Side-chain swaps in a minibinder against a transposase

The target is a transposase from the Terrabacteria group, possibly a single domain of the protein.

Target sequence: MTLPDLEVERVQRCCVAGVLDEARHKVRVQCDIAARHLTITERGPPWREDLGPDWTNFPIARLRYTTATKTWTLYWRDRNQRFHRYYLLKPSSHIQDLLTEIHNDPTGIFWG

Starting binder sequence: QKASKKQLKLAYRIARLPMHELLKKDPGDPRDLFLEAVEKQVPDDIKKNLSDKDIDKLFKKVIDYLQ

Backbone model:
């Protein structure tokens, strides 16, 4: 396992508890786990029959772990679905710093 | 009634999700699709506070973000 378990659990708990999402259960927040990163994804429930039963997926942030430095780097997603380094926050050994920055969203790039 | 800053942000987040799918799947006018998304998805206590200017600003914000 390449990602630190306790910090991954912290992100998962934040998504489950809805700490990153205050949109009154019309938007759910999901943490997608990959080998070297976590992706924060907004999901919306199905609401029109002709669009099908699937929840929508809308990735908004990526937290990449660098094993050599044991730090997390925050990324944001552009309109072309590509992730870019979020330069306003330096890489941090504490994932809570990234979660707090995402929540506060001082530039509006994550939540608008 | 006037929507608060928090209510405008919630309306934006709630509406942008269905619009992502609608713009790809429904050939209808984007503004009409947006009005439907707001009507059906935004909670009534927020929706009743949205002025016509609020709706126009939210629409432009969603379209700018998705396109």
């Amino acid at each position: 396992m390449t990602l630190p378990d306790l910090e991954v659990e912290r992100v998962q708990r934040c998504c489950v508890a809805g700490v990153l999402d205050e949109a009154r259960h019309k938007v759910r927040v999901q943490c997608d786990i990959a080998a070297r990163h976590l992706t924060i994804t907004e999901r919306g429930p199905p609401w029109r029959e002709d669009l099908g039963p699937d929840w929508t997926n809308f990735p908004i942030a990526r937290l990449r772990y660098t094993t050599a430095t044991k730090t997390w780097t925050l990324y944001w997603r552009d309109r072309n679905q590509r992730f870019h380094r979020y330069y306003l926050l330096k890489p941090s050994s504490h994932i809570q710093d990234l979660l707090t920055e995402i929540h506060n969203d001082p530039t509006g790039i994550f939540w608008g | 009634q006037k929507a608060s800053k928090k209510q405008l942000k919630l309306a934006y987040r709630i509406a942008r999700l269905p619009m992502h799918e609608l713009l790809k799947k429904d050939p209808g006018d984007p503004r009409d699709l947006f009005l439907e998304a707001v009507e059906k998805q935004v909670p009534d206590d927020i929706k009743k506070n949205l002025s016509d200017k609020d709706i126009d600003k939210l629409f432009k914000k969603v379209i700018d973000y998705l396109q």

All structures and binding effects described here are computed predictions, and none has been measured in an experiment.

1. What happens when the starting binder takes K6A, E21H and A37S? In helix 1, K6 has no steady partner and E21 rests on target T56, while A37 in helix 2 grazes target W47. Computed binding is about unchanged, so the start remains the running best. H21 moves onto target L51, which binder K25 leaves, and S37 lies against target W47. The gains and losses may offset each other.

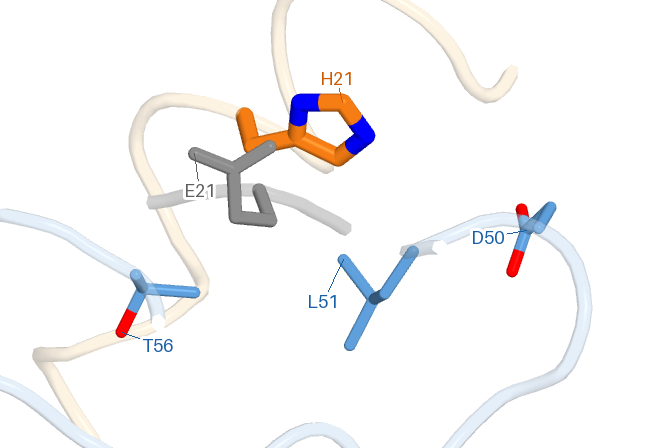
The E21H swap is shown with the old side chain in gray, the new one in orange, and target D50, L51 and T56 in blue. Each close-up shows one of several predicted models, with close polar atoms joined by dashes; the text follows the consensus of the predictions, so the two can differ.

2. Binder D45, in helix 3, forms a salt bridge with target R24. How does D45S fare? The predicted effect is neutral, and the swap is not kept. Serine gives up the bridge and only brushes target E22, which suggests that this charge pair adds little.

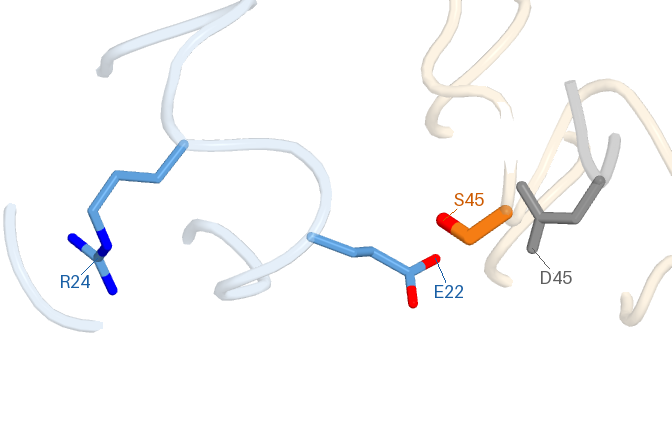
D45S is shown with target E22 and R24.

3. Binder R16, in helix 1, makes a salt bridge with target E42, lies against target F58 and W111, and hydrogen-bonds to the backbone of target F110. What does R16E do? Predicted affinity falls sharply, and the running best stands. The variant cannot be placed reliably on the target. A likely reason is that glutamate faces E42 with a like charge and cannot donate the backbone hydrogen bond.

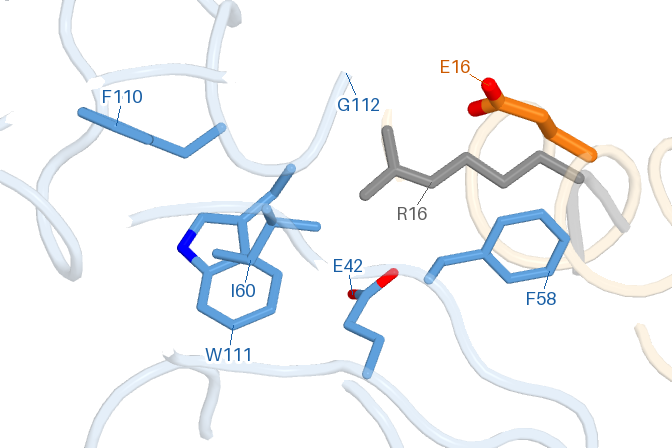
R16E is shown with target E42, F58, F110 and W111.

4. How do K6R, L10K and R16T work together in helix 1? K6 has no lasting contact, L10 sits on target A23, and R16 engages target E42 and the aromatic residues nearby. The design comes out behind in the prediction and is dropped. Its position on the target is uncertain. Threonine is short and uncharged, so losing the arginine contacts is a plausible cause, though the new charge at position 10 could contribute.

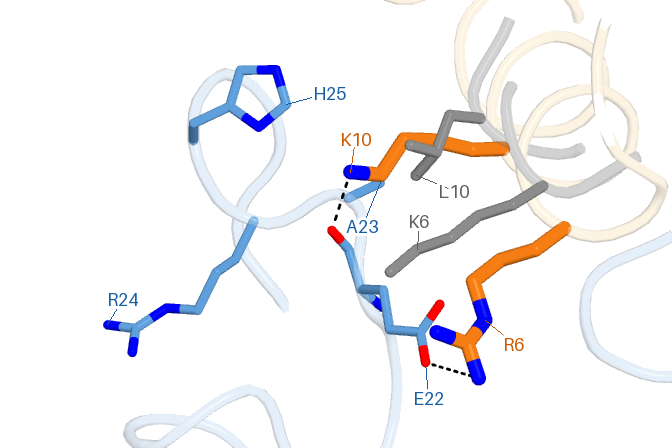
L10K and K6R are shown with target E22, A23, R24 and H25.

5. Binder A37 grazes target W47, D45 pairs with target R24, and Y65 in helix 4 leans on target F58. What comes of A37I, D45Q and Y65I? Predicted affinity stays about level, and none of the swaps is carried forward. I37 settles against target W47, but Q45 only skims target E22, and I65 hardly reaches target F58 and R79. Closer packing in one place may balance looser contact elsewhere.

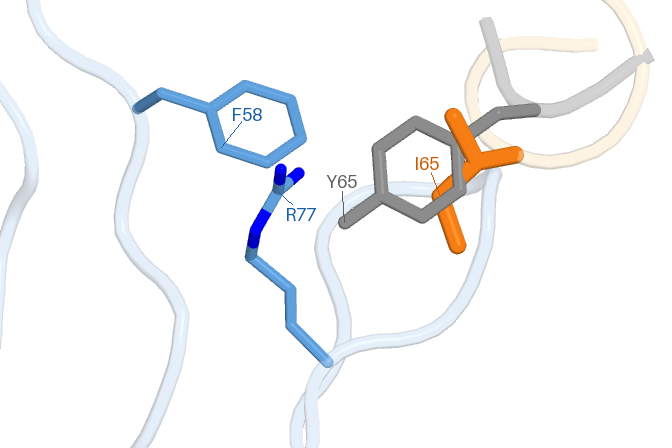
Y65I is shown with target F58 and R77.

6. Binder I46, in helix 3, has only a glancing contact with target R24. Does I46Y make a difference? The design comes out about even in the prediction, leaving the running best in place. Y46 hydrogen-bonds to target E22. There seems to be room for the ring, but the new bond may do little more than replace one with water.

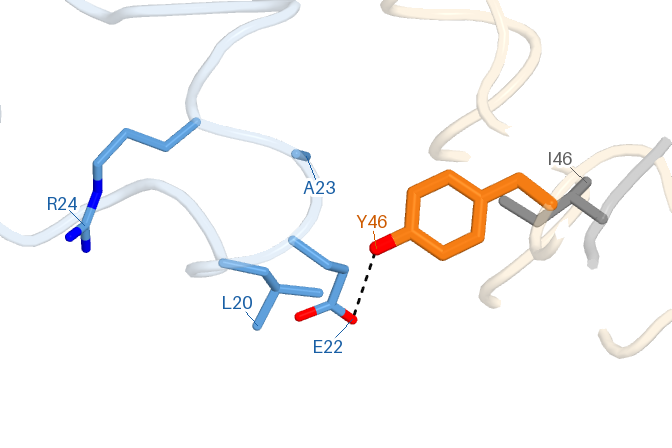
I46Y is shown with target L20, E22, A23 and R24.

7. What follows from L10E, R13K and K25E, all in helix 1? L10 touches target A23 and K25 touches target L51, while R13 lies on target W111 and forms salt bridges with target D21 and E42. The combination is computed to be unfavorable and is set aside. No dependable structure emerges. Lysine keeps the charge of R13 but lacks its flat hydrogen-bonding group, and the new glutamates would sit near acidic stretches of the target. Any of these could be responsible.

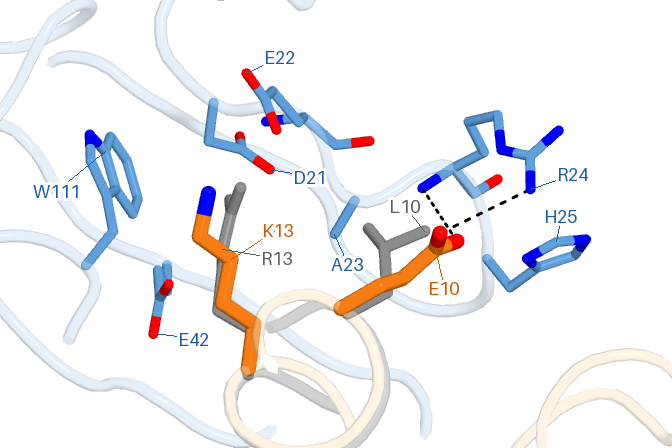
R13K and L10E are shown with target D21, E22, A23, E42 and W111.

8. Binder I14, in helix 1, nestles against target A23 and K26. Where does I14Q leave the design? Computed binding goes down, so isoleucine stays. The model gives no trustworthy placement for the variant. This site probably suits a branched nonpolar side chain better than an amide, which is costly to bury without hydrogen-bond partners.

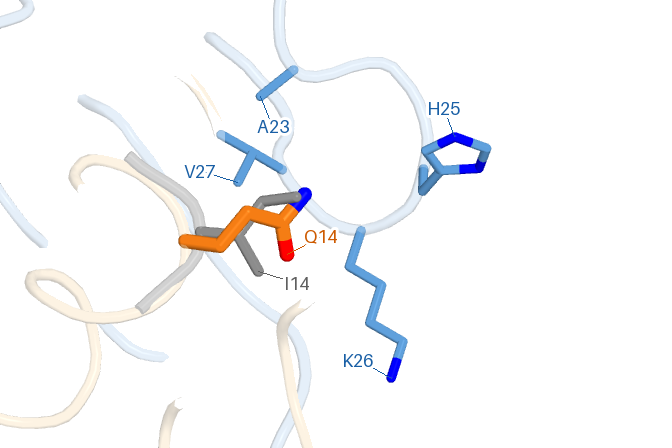
I14Q is shown with target A23, H25, K26 and V27.

9. Binder D64, in helix 4, hydrogen-bonds through its backbone to target R79. What is the effect of D64N? Predicted affinity barely moves, and the running best is unchanged. N64 retains only a light touch on R79, so neither the negative charge nor that bond appears to matter much.

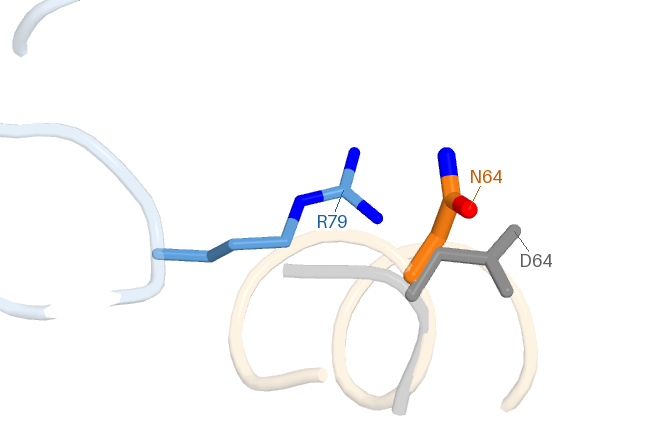
D64N is shown with target R79.

10. Binder E21 rests on target T56, K25 on target L51, and Q41, in helix 2, on target W47. How does a design with E21T, K25M and Q41Y compare? The predicted effect is negative, and the swaps are discarded. The bound arrangement is too uncertain to reveal a cause. Tyrosine might crowd the target loop around W47, or the branched threonine might weaken helix 1.

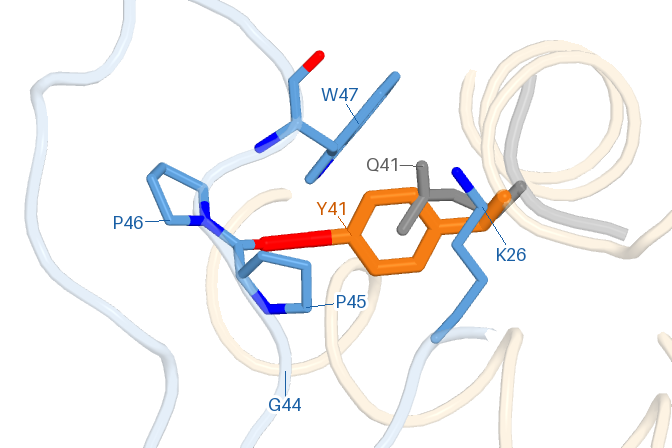
Q41Y is shown with target K26, G44, P45, P46 and W47.

11. Binder L22, late in helix 1, contacts target W47, R48 and L51. What does L22M bring? The swap is computed to be roughly neutral and is not adopted. Methionine still reaches W47 and L51 but loses R48, and binder K25 slips off L51. One medium-sized nonpolar side chain seems to serve about as well as the other.

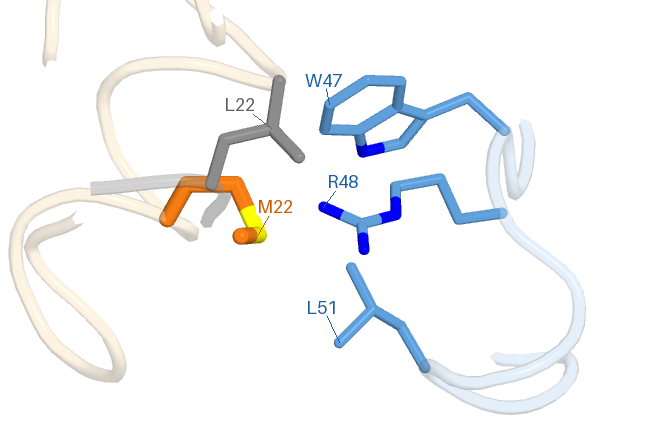
L22M is shown with target W47, R48 and L51.

12. Binder L10 sits against target A23. What happens with L10M? Predicted affinity rises, and this design becomes the running best. M10 keeps A23 and extends to target V19 and L20. Nearby, binder R13 gains a hydrogen bond to the backbone of target G18 and packs against target E42. The longer, flexible side chain probably fits this nonpolar patch better, without the charge that lysine and glutamate bring in designs 4 and 7.

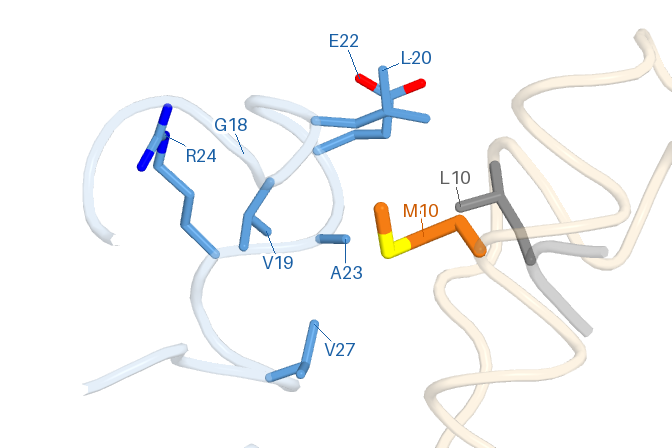
L10M is shown with target G18, V19, L20 and A23.

13. Binder P18 lies within helix 1, against target W47. With M10 in place, how does P18A fare? It comes out ahead in the prediction and joins L10M in the running best. A18 still meets W47, while binder L17 gains contact with target R43 and binder Y65 bonds to the backbone of target R77, though some hydrogen bonds elsewhere are lost. Since the partner at position 18 is the same, the benefit may lie in the backbone: proline disrupts a helix, whereas alanine favors one.

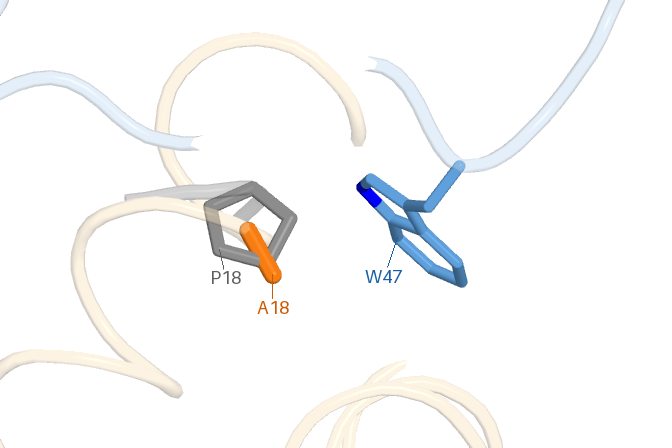
P18A is shown with target W47.

14. What do R16I, K61T and Y65W do to the running best? R16 engages target E42, F58 and F110. In helix 4, K61 touches target G112, and Y65 contacts target F58 and the backbone of target R77. Computed binding goes down steeply, and the swaps are left behind. No reliable complex is modelled. Losing R16 is the leading suspect, given design 3, but the helix 4 swaps may share the blame.

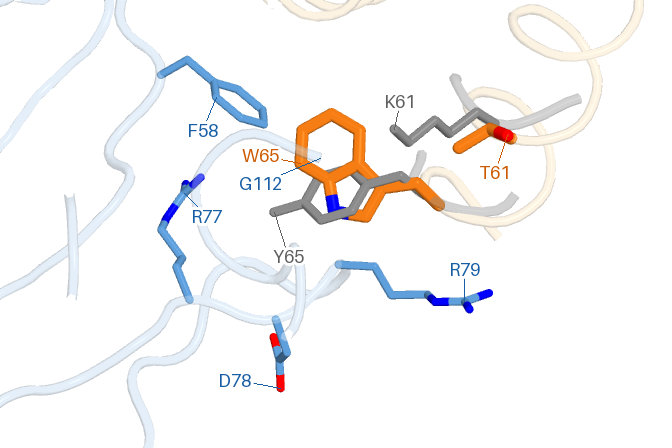
Y65W and K61T are laid onto the earlier design's pose, with target F58, R77, R79 and G112.

15. In the running best, binder I46 lies against target E22. What is the result of I46E? The predicted effect is strongly negative, so I46 is retained. E46 finds no steady partner, binder M10 loses target V19 and L20, and binder K6 also loses L20. Repulsion from E22 may unsettle this whole edge of the interface. That would fit the tolerance of uncharged tyrosine in design 6, although that swap is made in the starting binder.

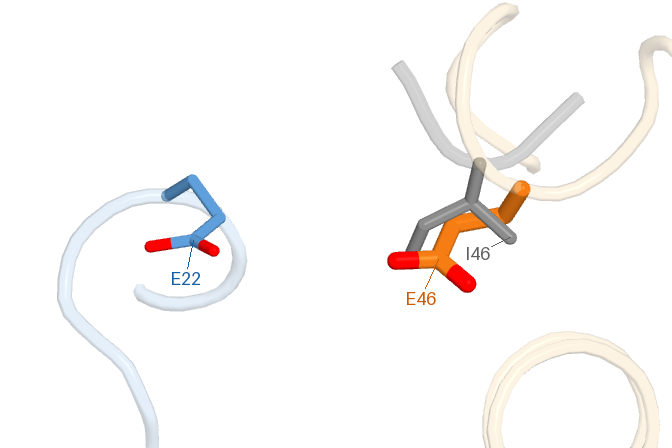
I46E is shown with target E22.

16. How do L22G, D26L and L66F play out together? L22 contacts target W47, R48 and L51. D26, in the loop after helix 1, pairs with target R48 but sits near the like charge of target D50, and L66 in helix 4 just grazes target F58. The set is computed to be favorable and enters the running best. G22 makes little contact, while L26 spreads across target W47, R48, D50 and L51, and F66 settles on target F58. Binder A18 and K40 also gain hydrogen bonds with target W47. L26 may take over the packing role of L22 while removing the repulsion from D50, but no swap can be credited alone.

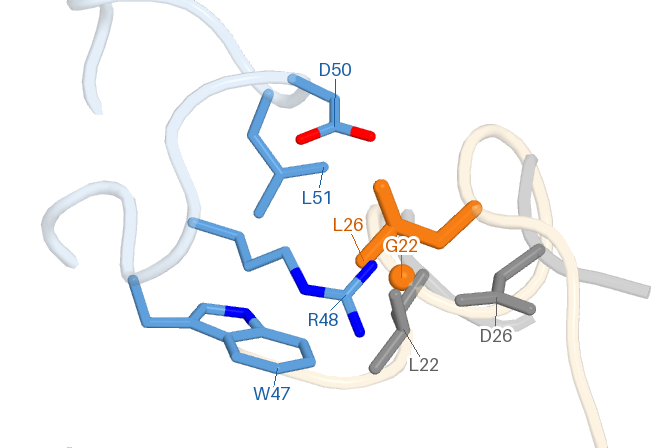
D26L and L22G are shown with target W47, R48, D50 and L51.

The best design overall is design 16, which carries L10M, P18A, L22G, D26L and L66F and comes out far ahead of the start in the prediction.

Final binder sequence: QKASKKQLKMAYRIARLAMHEGLKKLPGDPRDLFLEAVEKQVPDDIKKNLSDKDIDKLFKKVIDYFQ

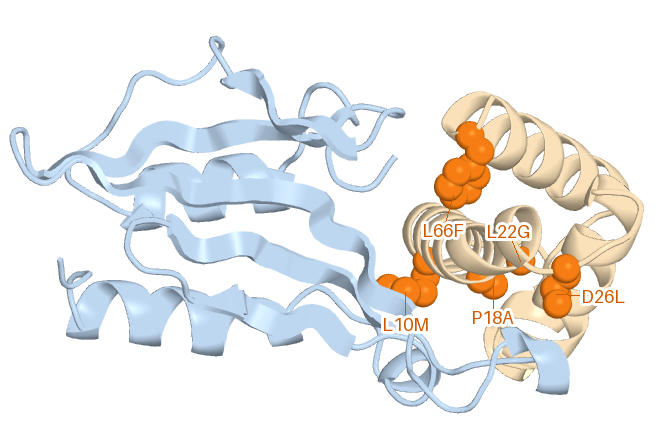
The final complex is shown with the target in pale blue, the binder in pale orange, and the side chains that differ from the start as orange spheres.

The predictions favor a binder whose helix 1 carries much of the interface, combining positive charge with nonpolar packing. Arginine at position 16 has the clearest support: it pairs with target E42, lies on target F58 and bonds to the backbone of target F110, and every design that replaces it falls behind. Binder R13 also pairs with E42, although it is only replaced alongside other swaps. Around these arginines, the predictions favor methionine at 10 for target V19, L20 and A23, nonpolar isoleucine at 14, and helix-friendly alanine at 18. Binder L17 packs broadly in the same region but is never varied.

The target loop from W47 to L51 is met by helix 2 and by leucine at binder position 26, and target F58 by aromatic rings at binder positions 65 and 66. Binder G22, L26 and F66 are favored as a set. By contrast, the salt bridge from binder D45 and the charge of binder D64 appear dispensable, and position 46 accepts isoleucine or tyrosine.

The predictions argue against glutamate at binder positions 16 and 46, where it would face the target's own glutamates, and against polar glutamine at 14. More tentatively, they also disfavor a charged side chain at 10.